Scientist: The target is the PhiRv1 phage protein from Mycobacteriaceae: MSRAIKARGRLGNAARNSPDQVDDRRRDLIEAKAADYIEKVLAQRPPLTDEQRNRLAELLRPVRKGGA

The starting nanobody, numbered straight along its chain, is: QVQLQESGGGLVQPGGSLRLSCTASESISSFYLIGWYRQISGKERELVARIGNASGSTDYSDSVKGRFTITRDNTKNTVYLQMNSLKRGDTAVYYCNATIYLGGALVDIWGQGTQVTVSS

Predicted structure:
Amino acid sequence: MSRAIKARGRLGNAARNSPDQVDDRRRDLIEAKAADYIEKVLAQRPPLTDEQRNRLAELLRPVRKGGA
Amino acid sequence: QVQLQESGGGLVQPGGSLRLSCTASESISSFYLIGWYRQISGKERELVARIGNASGSTDYSDSVKGRFTITRDNTKNTVYLQMNSLKRGDTAVYYCNATIYLGGALVDIWGQGTQVTVSS
């Protein structure tokens, strides 16, 4: 069962039974969908190069602003 | 850190069977992909079998399809490669591999390798 299917089920349960958790379960679903897609991408042939993986990983890193 | 340990290699006659095990130092449920590669002497490392952690989709090289089966056991943090109908051409060092997100990067983790020798 995909990560997104499991997360969608938990979101539905929260909507019915734990409304204060709904936003957390929505964020979980967003993450789960991304993880499912990342798994699919990583399984492709030919595989991504290390540089391509690095560029994609950089998209998710928090951006720091320099103090100066 | 994530470590992978292979076991189960050895010497076997053609037509024989072996089961390789790969045990992770952390839960394998969090990995993206986990599987087996091999290096035949004088050749580059090649994919043997791989499983998508959530999808359960398997991918086998054509040379092993129908003879090898990859499975996982979450309760033991272990992935197995069942190798049946072994041929001399299967002689290689077999490596466990996992693809994970670690330290802000997508990385491959490799085991140390286990030797499989198919000889009469």

All structures and binding effects here are predicted from computer models, not measured.

The first variant is N53D+G104V. The binder's Asn53, in CDR2, makes a backbone hydrogen bond with target Glu39, while Gly104, in CDR3, grazes target Ala57 and Arg61. I'm curious whether this leaves the target bound more firmly.

Colleague: No, far less firmly in the prediction, so the starting design remains our template. The variant has no reliable docked position. Aspartate may be repelled by the acidic Glu39, or valine may restrict a loop that needs glycine's flexibility.

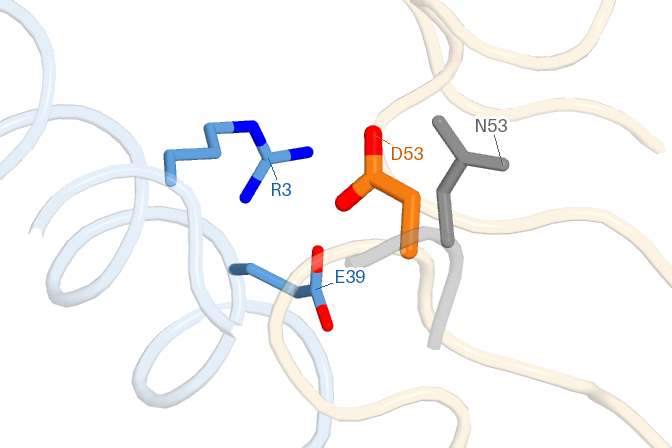
N53D is overlaid on the earlier pose near target Arg3 and Glu39, with the old side chain gray, the new one orange and target residues blue. Each close-up shows one of several predicted models, with close polar atoms joined by dashes; a bond that most other predictions lack is treated as absent in the text.

Scientist: Next is Y32F+N53M+A54S. Tyr32, in CDR1, lies against Ala35, Ile38, Glu39 and Leu42 on a target helix. The binder's Asn53 and Ala54 both make backbone hydrogen bonds with that Glu39, and Ala54 also touches target Arg3. Is binding lost?

Colleague: No, a large gain is predicted, and this becomes the template. Phe32 keeps the helix contacts and adds target Arg3, while Met53 preserves its backbone bond. Ser54 retains alanine's contacts and adds hydrogen bonds to the target's Asp36 and Arg3 backbone. A small hydroxyl plausibly suits that polar spot, though the three mutations share the credit.

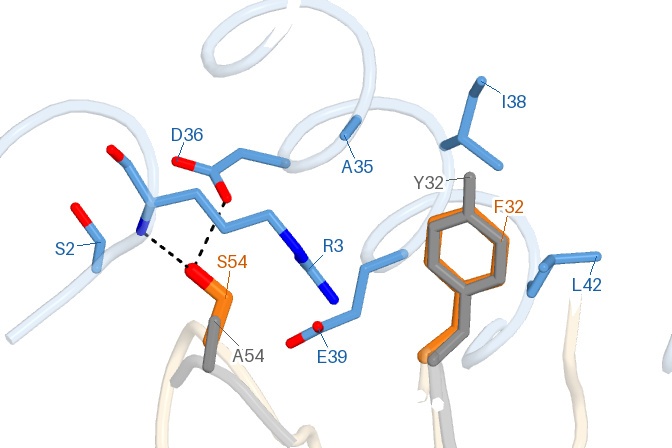
Y32F and A54S are shown with target Arg3, Ala35, Asp36, Ile38, Glu39 and Leu42.

Scientist: In S30R+T99I, CDR1's Ser30 has no consistent target contact, and CDR3's Thr99 only brushes target Leu42 and Arg53. Describe the change in predicted affinity.

Colleague: Predicted affinity rises, and both mutations join the template. Ile99 rests against target Arg53, perhaps because a larger hydrophobic group suits the carbon stretch of arginine's side chain. The binder's Leu33 picks up target Glu39, and Phe32 lets go of target Arg3. Arg30 finds no regular partner, so its contribution is unclear.

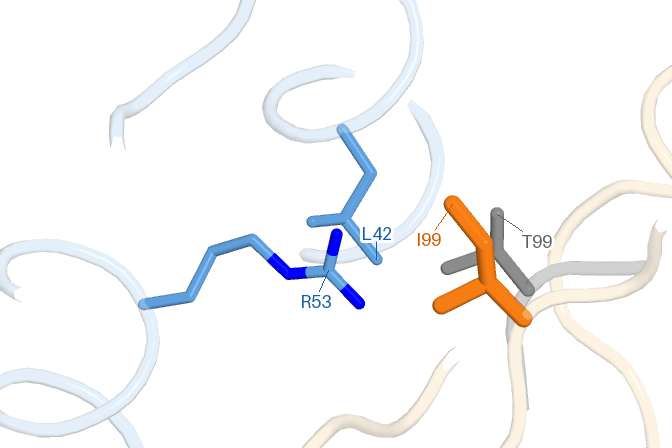
T99I is shown beside target Leu42 and Arg53.

Scientist: Consider L33F+R50N+L106I. Leu33, in CDR1, contacts target Glu39, Leu42 and Ala43. Arg50, in CDR2, touches that Ala43 and hydrogen-bonds to its backbone. Leu106, in CDR3, meets target Leu42 and makes a backbone bond with target Arg53. Would swapping the template for this variant improve our hit?

Colleague: No, it's a major predicted setback. Phe33 keeps the same partners, but Asn50 seems too short to reach the target. Ile106 retains the backbone bond without the Leu42 contact, and Ile99 comes away from target Arg53. Those losses probably outweigh any relief from removing Arg50's positive charge near target Arg45.

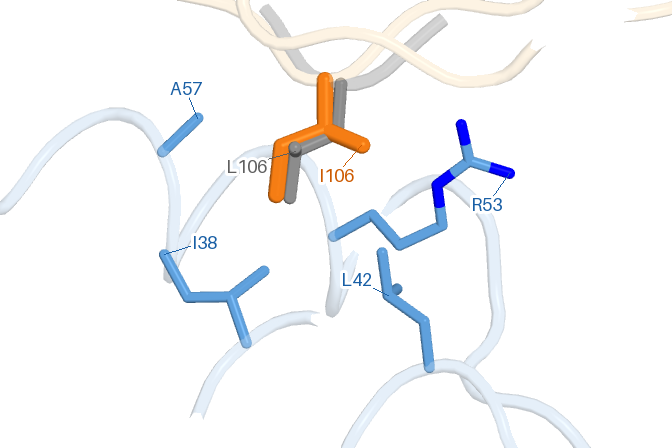
L106I is shown among target Ile38, Leu42, Arg53 and Ala57.

Scientist: G52L+D59E changes CDR2, where Gly52 skims target Glu39 and Asp59 forms a salt bridge with target Arg45. How does it stack up against the template on binding?

Colleague: Far behind in the prediction, with no dependable pose. Leucine may need more room than position 52 offers. Glutamate keeps the charge, but its extra length could misalign the salt bridge.

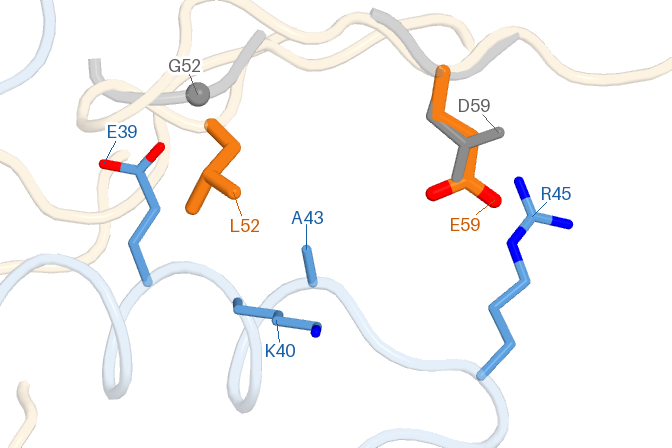
G52L and D59E are overlaid on the earlier pose by target Glu39, Lys40, Ala43 and Arg45.

Scientist: Now take S29V+V107Y+D108S. Ser29, in CDR1, is at the fringe of target Arg3. In CDR3, Val107 grazes target Arg53, and Asp108 forms a salt bridge with it. Is the target held more firmly?

Colleague: No, the modelled hold is much weaker. Val29 stays marginal, Tyr107 makes no lasting contact, and neutral Ser108 cannot replace the salt bridge, a likely cost. The binder's Phe32 regains target Arg3, but Leu33 loses target Glu39 and Ile99 loses target Arg53.

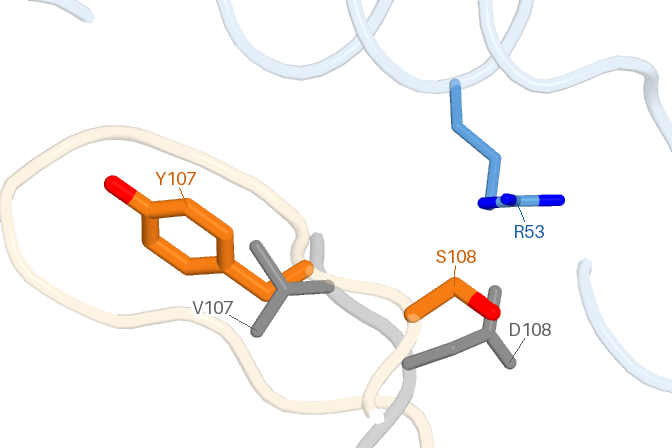
D108S and V107Y are shown next to target Arg53.

Scientist: In M53K+S54W+I99W, the binder's Met53 has its backbone bond with target Glu39, Ser54 links target Arg3, Asp36 and Glu39, and Ile99 leans on target Arg53. Does binding suffer?

Colleague: Yes, predicted binding declines sharply, and no convincing complex emerges. Tryptophan removes serine's hydroxyl and could crowd either site. Lysine might seem a match for the acidic target helix, but any benefit is hidden in this combination.

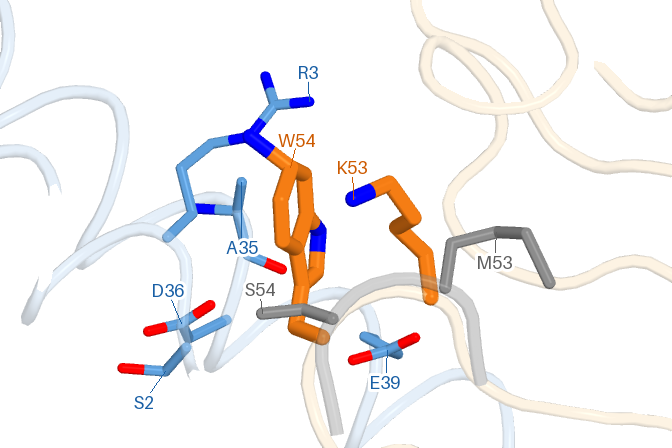
S54W and M53K are shown near target Ser2, Arg3, Ala35, Asp36 and Glu39.

Scientist: With L33G+G52H, the mutations fall on Leu33, which covers target Glu39, Leu42 and Ala43, and Gly52, at the edge of that Glu39. What happens to predicted affinity?

Colleague: It falls steeply, and the binder's placement becomes uncertain. Glycine at 33 presumably strips away hydrophobic packing, while histidine at 52 may add bulk where little fits.

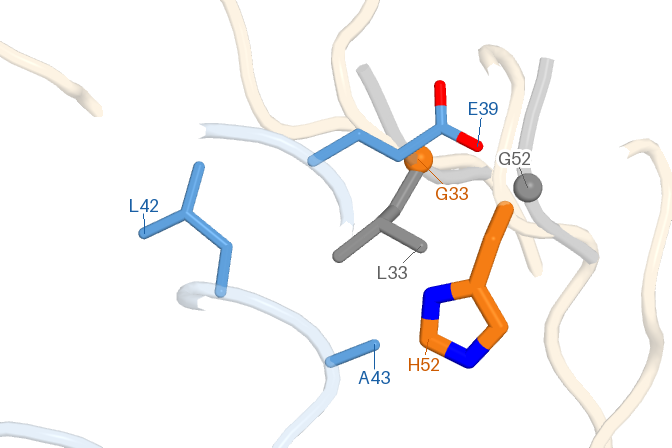
L33G and G52H are overlaid on the earlier pose beside target Glu39, Leu42 and Ala43.

Scientist: Then there's S55G+L106Y. Ser55, in CDR2, hydrogen-bonds to target Glu39 through both backbone and side chain, and Leu106 contacts target Leu42 and Arg53. Would this be an improvement on the template?

Colleague: No, the prediction is a large step back, without a trustworthy pose. Glycine has no hydroxyl to offer the target's carboxylate, and tyrosine's ring may fit poorly in leucine's place.

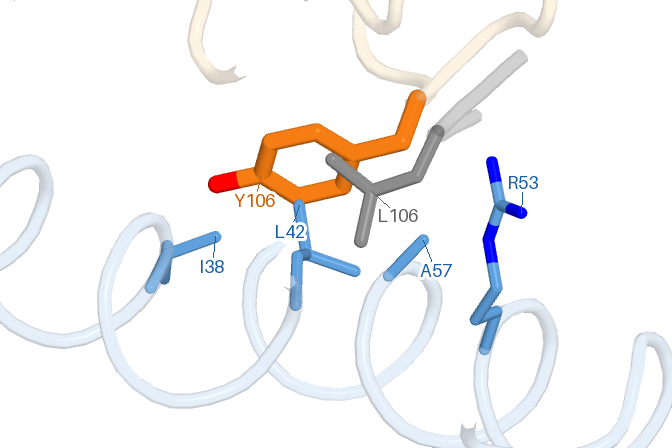
L106Y is overlaid on the earlier pose among target Ile38, Leu42, Arg53 and Ala57.

Scientist: L33I+R50L alters Leu33, against target Glu39, Leu42 and Ala43, and Arg50, bonded to the backbone of that Ala43. Where does it stand relative to the template?

Colleague: Far behind on computed binding. Ile33 keeps target Leu42 and Ala43 but loses Glu39, and Leu50 has no stable contact. Leucine, like asparagine earlier, gives up the Ala43 bond, suggesting that arginine's reach and hydrogen-bond donors matter together.

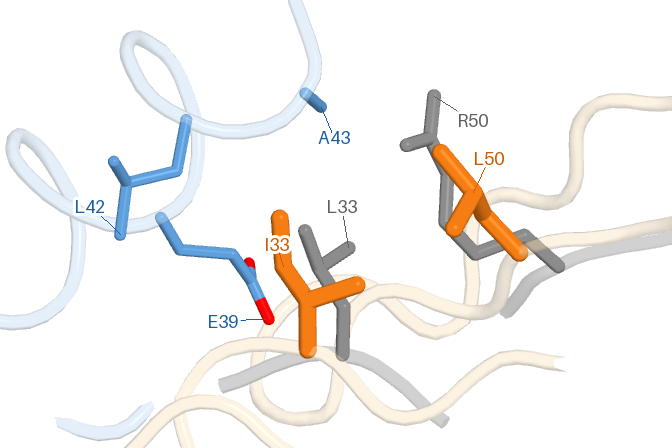
L33I and R50L are shown with target Glu39, Leu42 and Ala43.

Scientist: S54T+I99L replaces Ser54, bonded to target Arg3, Asp36 and Glu39, and Ile99, resting on target Arg53. I'd appreciate your view on whether it binds more firmly.

Colleague: No, it's predicted to bind far less firmly, and the docking is unresolved. Both mutations preserve the chemistry, so shape may be the issue, either threonine's extra methyl or leucine's shifted branch. There are no reliable contacts to decide between them.

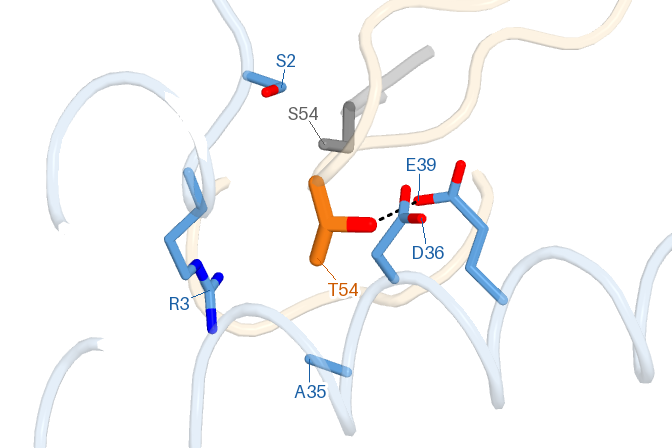
S54T is shown near target Ser2, Arg3, Ala35, Asp36 and Glu39.

Scientist: In D59Q+L106D, the binder's Asp59 pairs with target Arg45, and Leu106 sits against target Leu42 with a backbone bond to Arg53. Is binding lost here?

Colleague: Yes, it drops heavily in the model, with no credible arrangement of the two proteins. Glutamine lacks the charge for a salt bridge, and aspartate at 106 would put a charge against hydrophobic Leu42. Either could be costly.

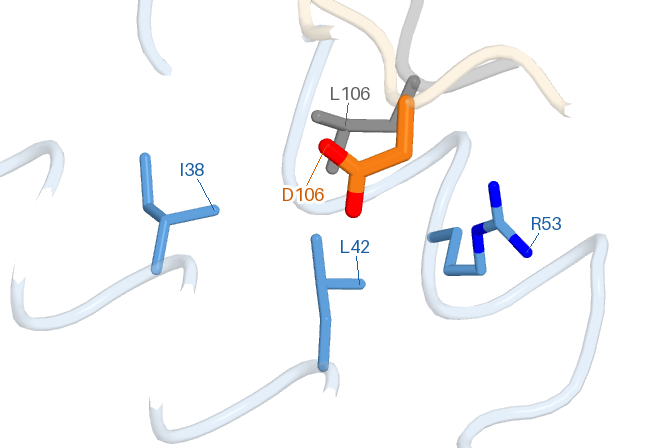
L106D is overlaid on the earlier pose by target Ile38, Leu42 and Arg53.

Scientist: Next comes F32Y+G52P+L106I. Phe32 lies along target Ala35, Ile38, Glu39 and Leu42, Gly52 skims that Glu39, and Leu106 contacts target Leu42 and Arg53. Describe the predicted change in affinity.

Colleague: It's a large fall. Tyr32 keeps the same partners, and Ile106 holds target Leu42 but loses the backbone bond to Arg53. Target Glu39 gains contact with Pro52 and a further bond from Ser54, yet loses Leu33 and the Ser55 side-chain bond. Ser54 also loses its bond to the target's Arg3 backbone. Rigid proline may be reshaping CDR2, though the other mutations could contribute.

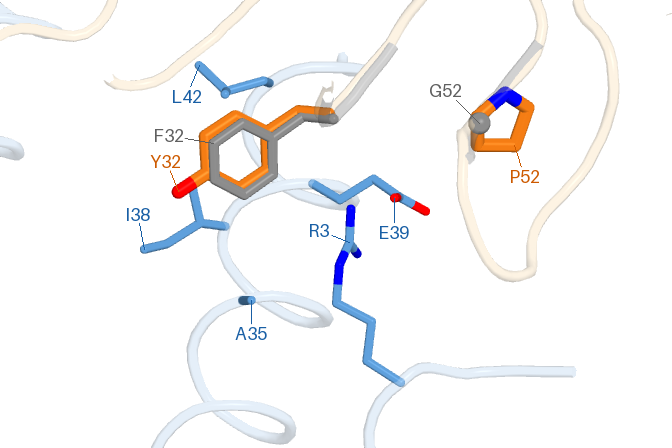
F32Y and G52P are shown with target Arg3, Ala35, Ile38, Glu39 and Leu42.

Scientist: F32K+D59N changes Phe32, on the target helix from Ala35 to Leu42, and Asp59, the partner of target Arg45. Would adopting it improve our hit?

Colleague: No, it's a severe predicted setback, and no clear binding position appears. Lysine likely makes a poor substitute for a ring on that mostly hydrophobic patch. Asparagine keeps aspartate's size but not its charge.

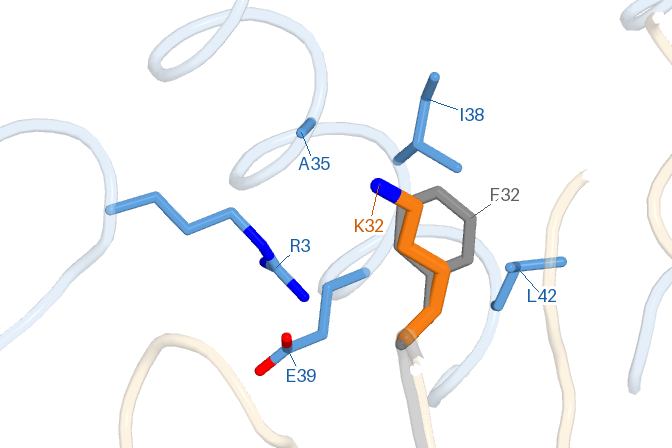
F32K is overlaid on the earlier pose near target Arg3, Ala35, Ile38, Glu39 and Leu42.

Scientist: In F32R+S54G+L106N, the binder's Phe32 and Leu106 both touch target Leu42, while Ser54 bonds to target Arg3, Asp36 and Glu39. How does this compare with the template?

Colleague: It's predicted to trail by a long way, with no settled pose. Two hydrophobic side chains turn polar and serine's hydroxyl disappears, which could weaken packing and hydrogen bonding at once.

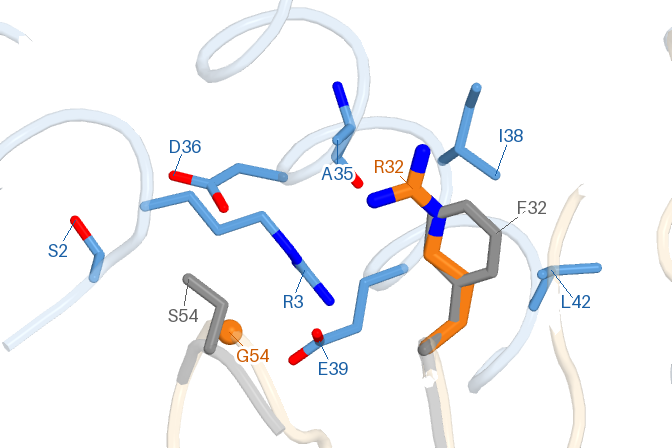
F32R and S54G are overlaid on the earlier pose with target Arg3, Ala35, Asp36, Ile38, Glu39 and Leu42.

Scientist: Consider F32R+D59W+I99M. Phe32 covers the target helix around Ile38, Asp59 pairs with target Arg45, and Ile99 meets target Arg53. Does this leave the target more firmly bound?

Colleague: No, much less firmly by prediction, and the complex is poorly defined. Arginine at 32 may be repelled by nearby target Arg3, tryptophan cannot form the salt bridge, and flexible methionine may pack less snugly than isoleucine. Their separate effects are unknown.

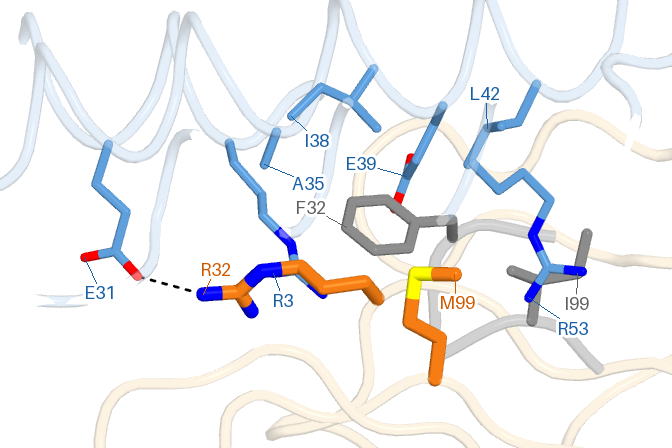
F32R and I99M are shown with target Arg3, Ala35, Ile38, Glu39, Leu42 and Arg53.

Scientist: Which design comes out best overall?

Colleague: The template carrying S30R+Y32F+N53M+A54S+T99I. Its predicted binding is far better than the starting design's, with moderate confidence in the interface.

Its sequence is: QVQLQESGGGLVQPGGSLRLSCTASESISRFFLIGWYRQISGKERELVARIGMSSGSTDYSDSVKGRFTITRDNTKNTVYLQMNSLKRGDTAVYYCNAIIYLGGALVDIWGQGTQVTVSS

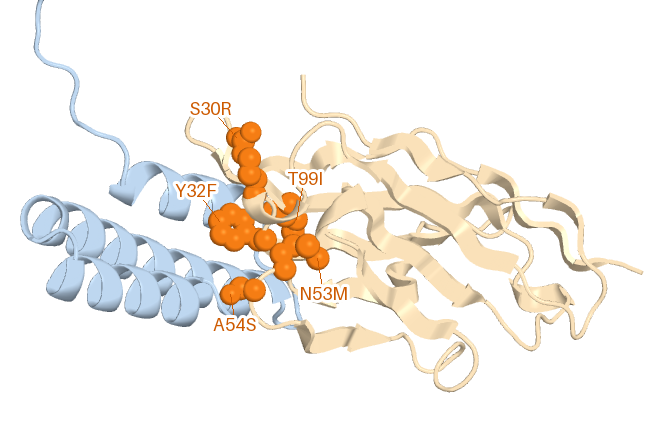
The whole final complex has the target in pale blue, the binder in pale orange and side chains that differ from the start as orange spheres.

Scientist: What does this target want from a binder?

Colleague: The predictions favor hydrophobic cover for the target helix from Ala35 to Ala43, supplied by the binder's Phe32, Leu33 and Leu106. In CDR2, they favor glycine at 52, uncharged methionine at 53 and small hydroxyls at 54 and 55, forming a hydrogen-bond network with target Arg3, Asp36 and Glu39. The binder's long Arg50 reaches the target's Ala43 backbone, and its Asp59 and Asp108 pair with target Arg45 and Arg53. Ile99 also rests on that Arg53, while Phe31's backbone bonds to target Arg3 and Tyr101 touches target Ala57.

They argue against charges on the hydrophobic patch, enlarging binder positions 52 or 54, shortening Arg50 and neutralizing either aspartate. Even close substitutes at 54, 59, 99 and 106 appear only in variants predicted to be far weaker. Because every variant combines mutations, these preferences remain inferences about the individual positions.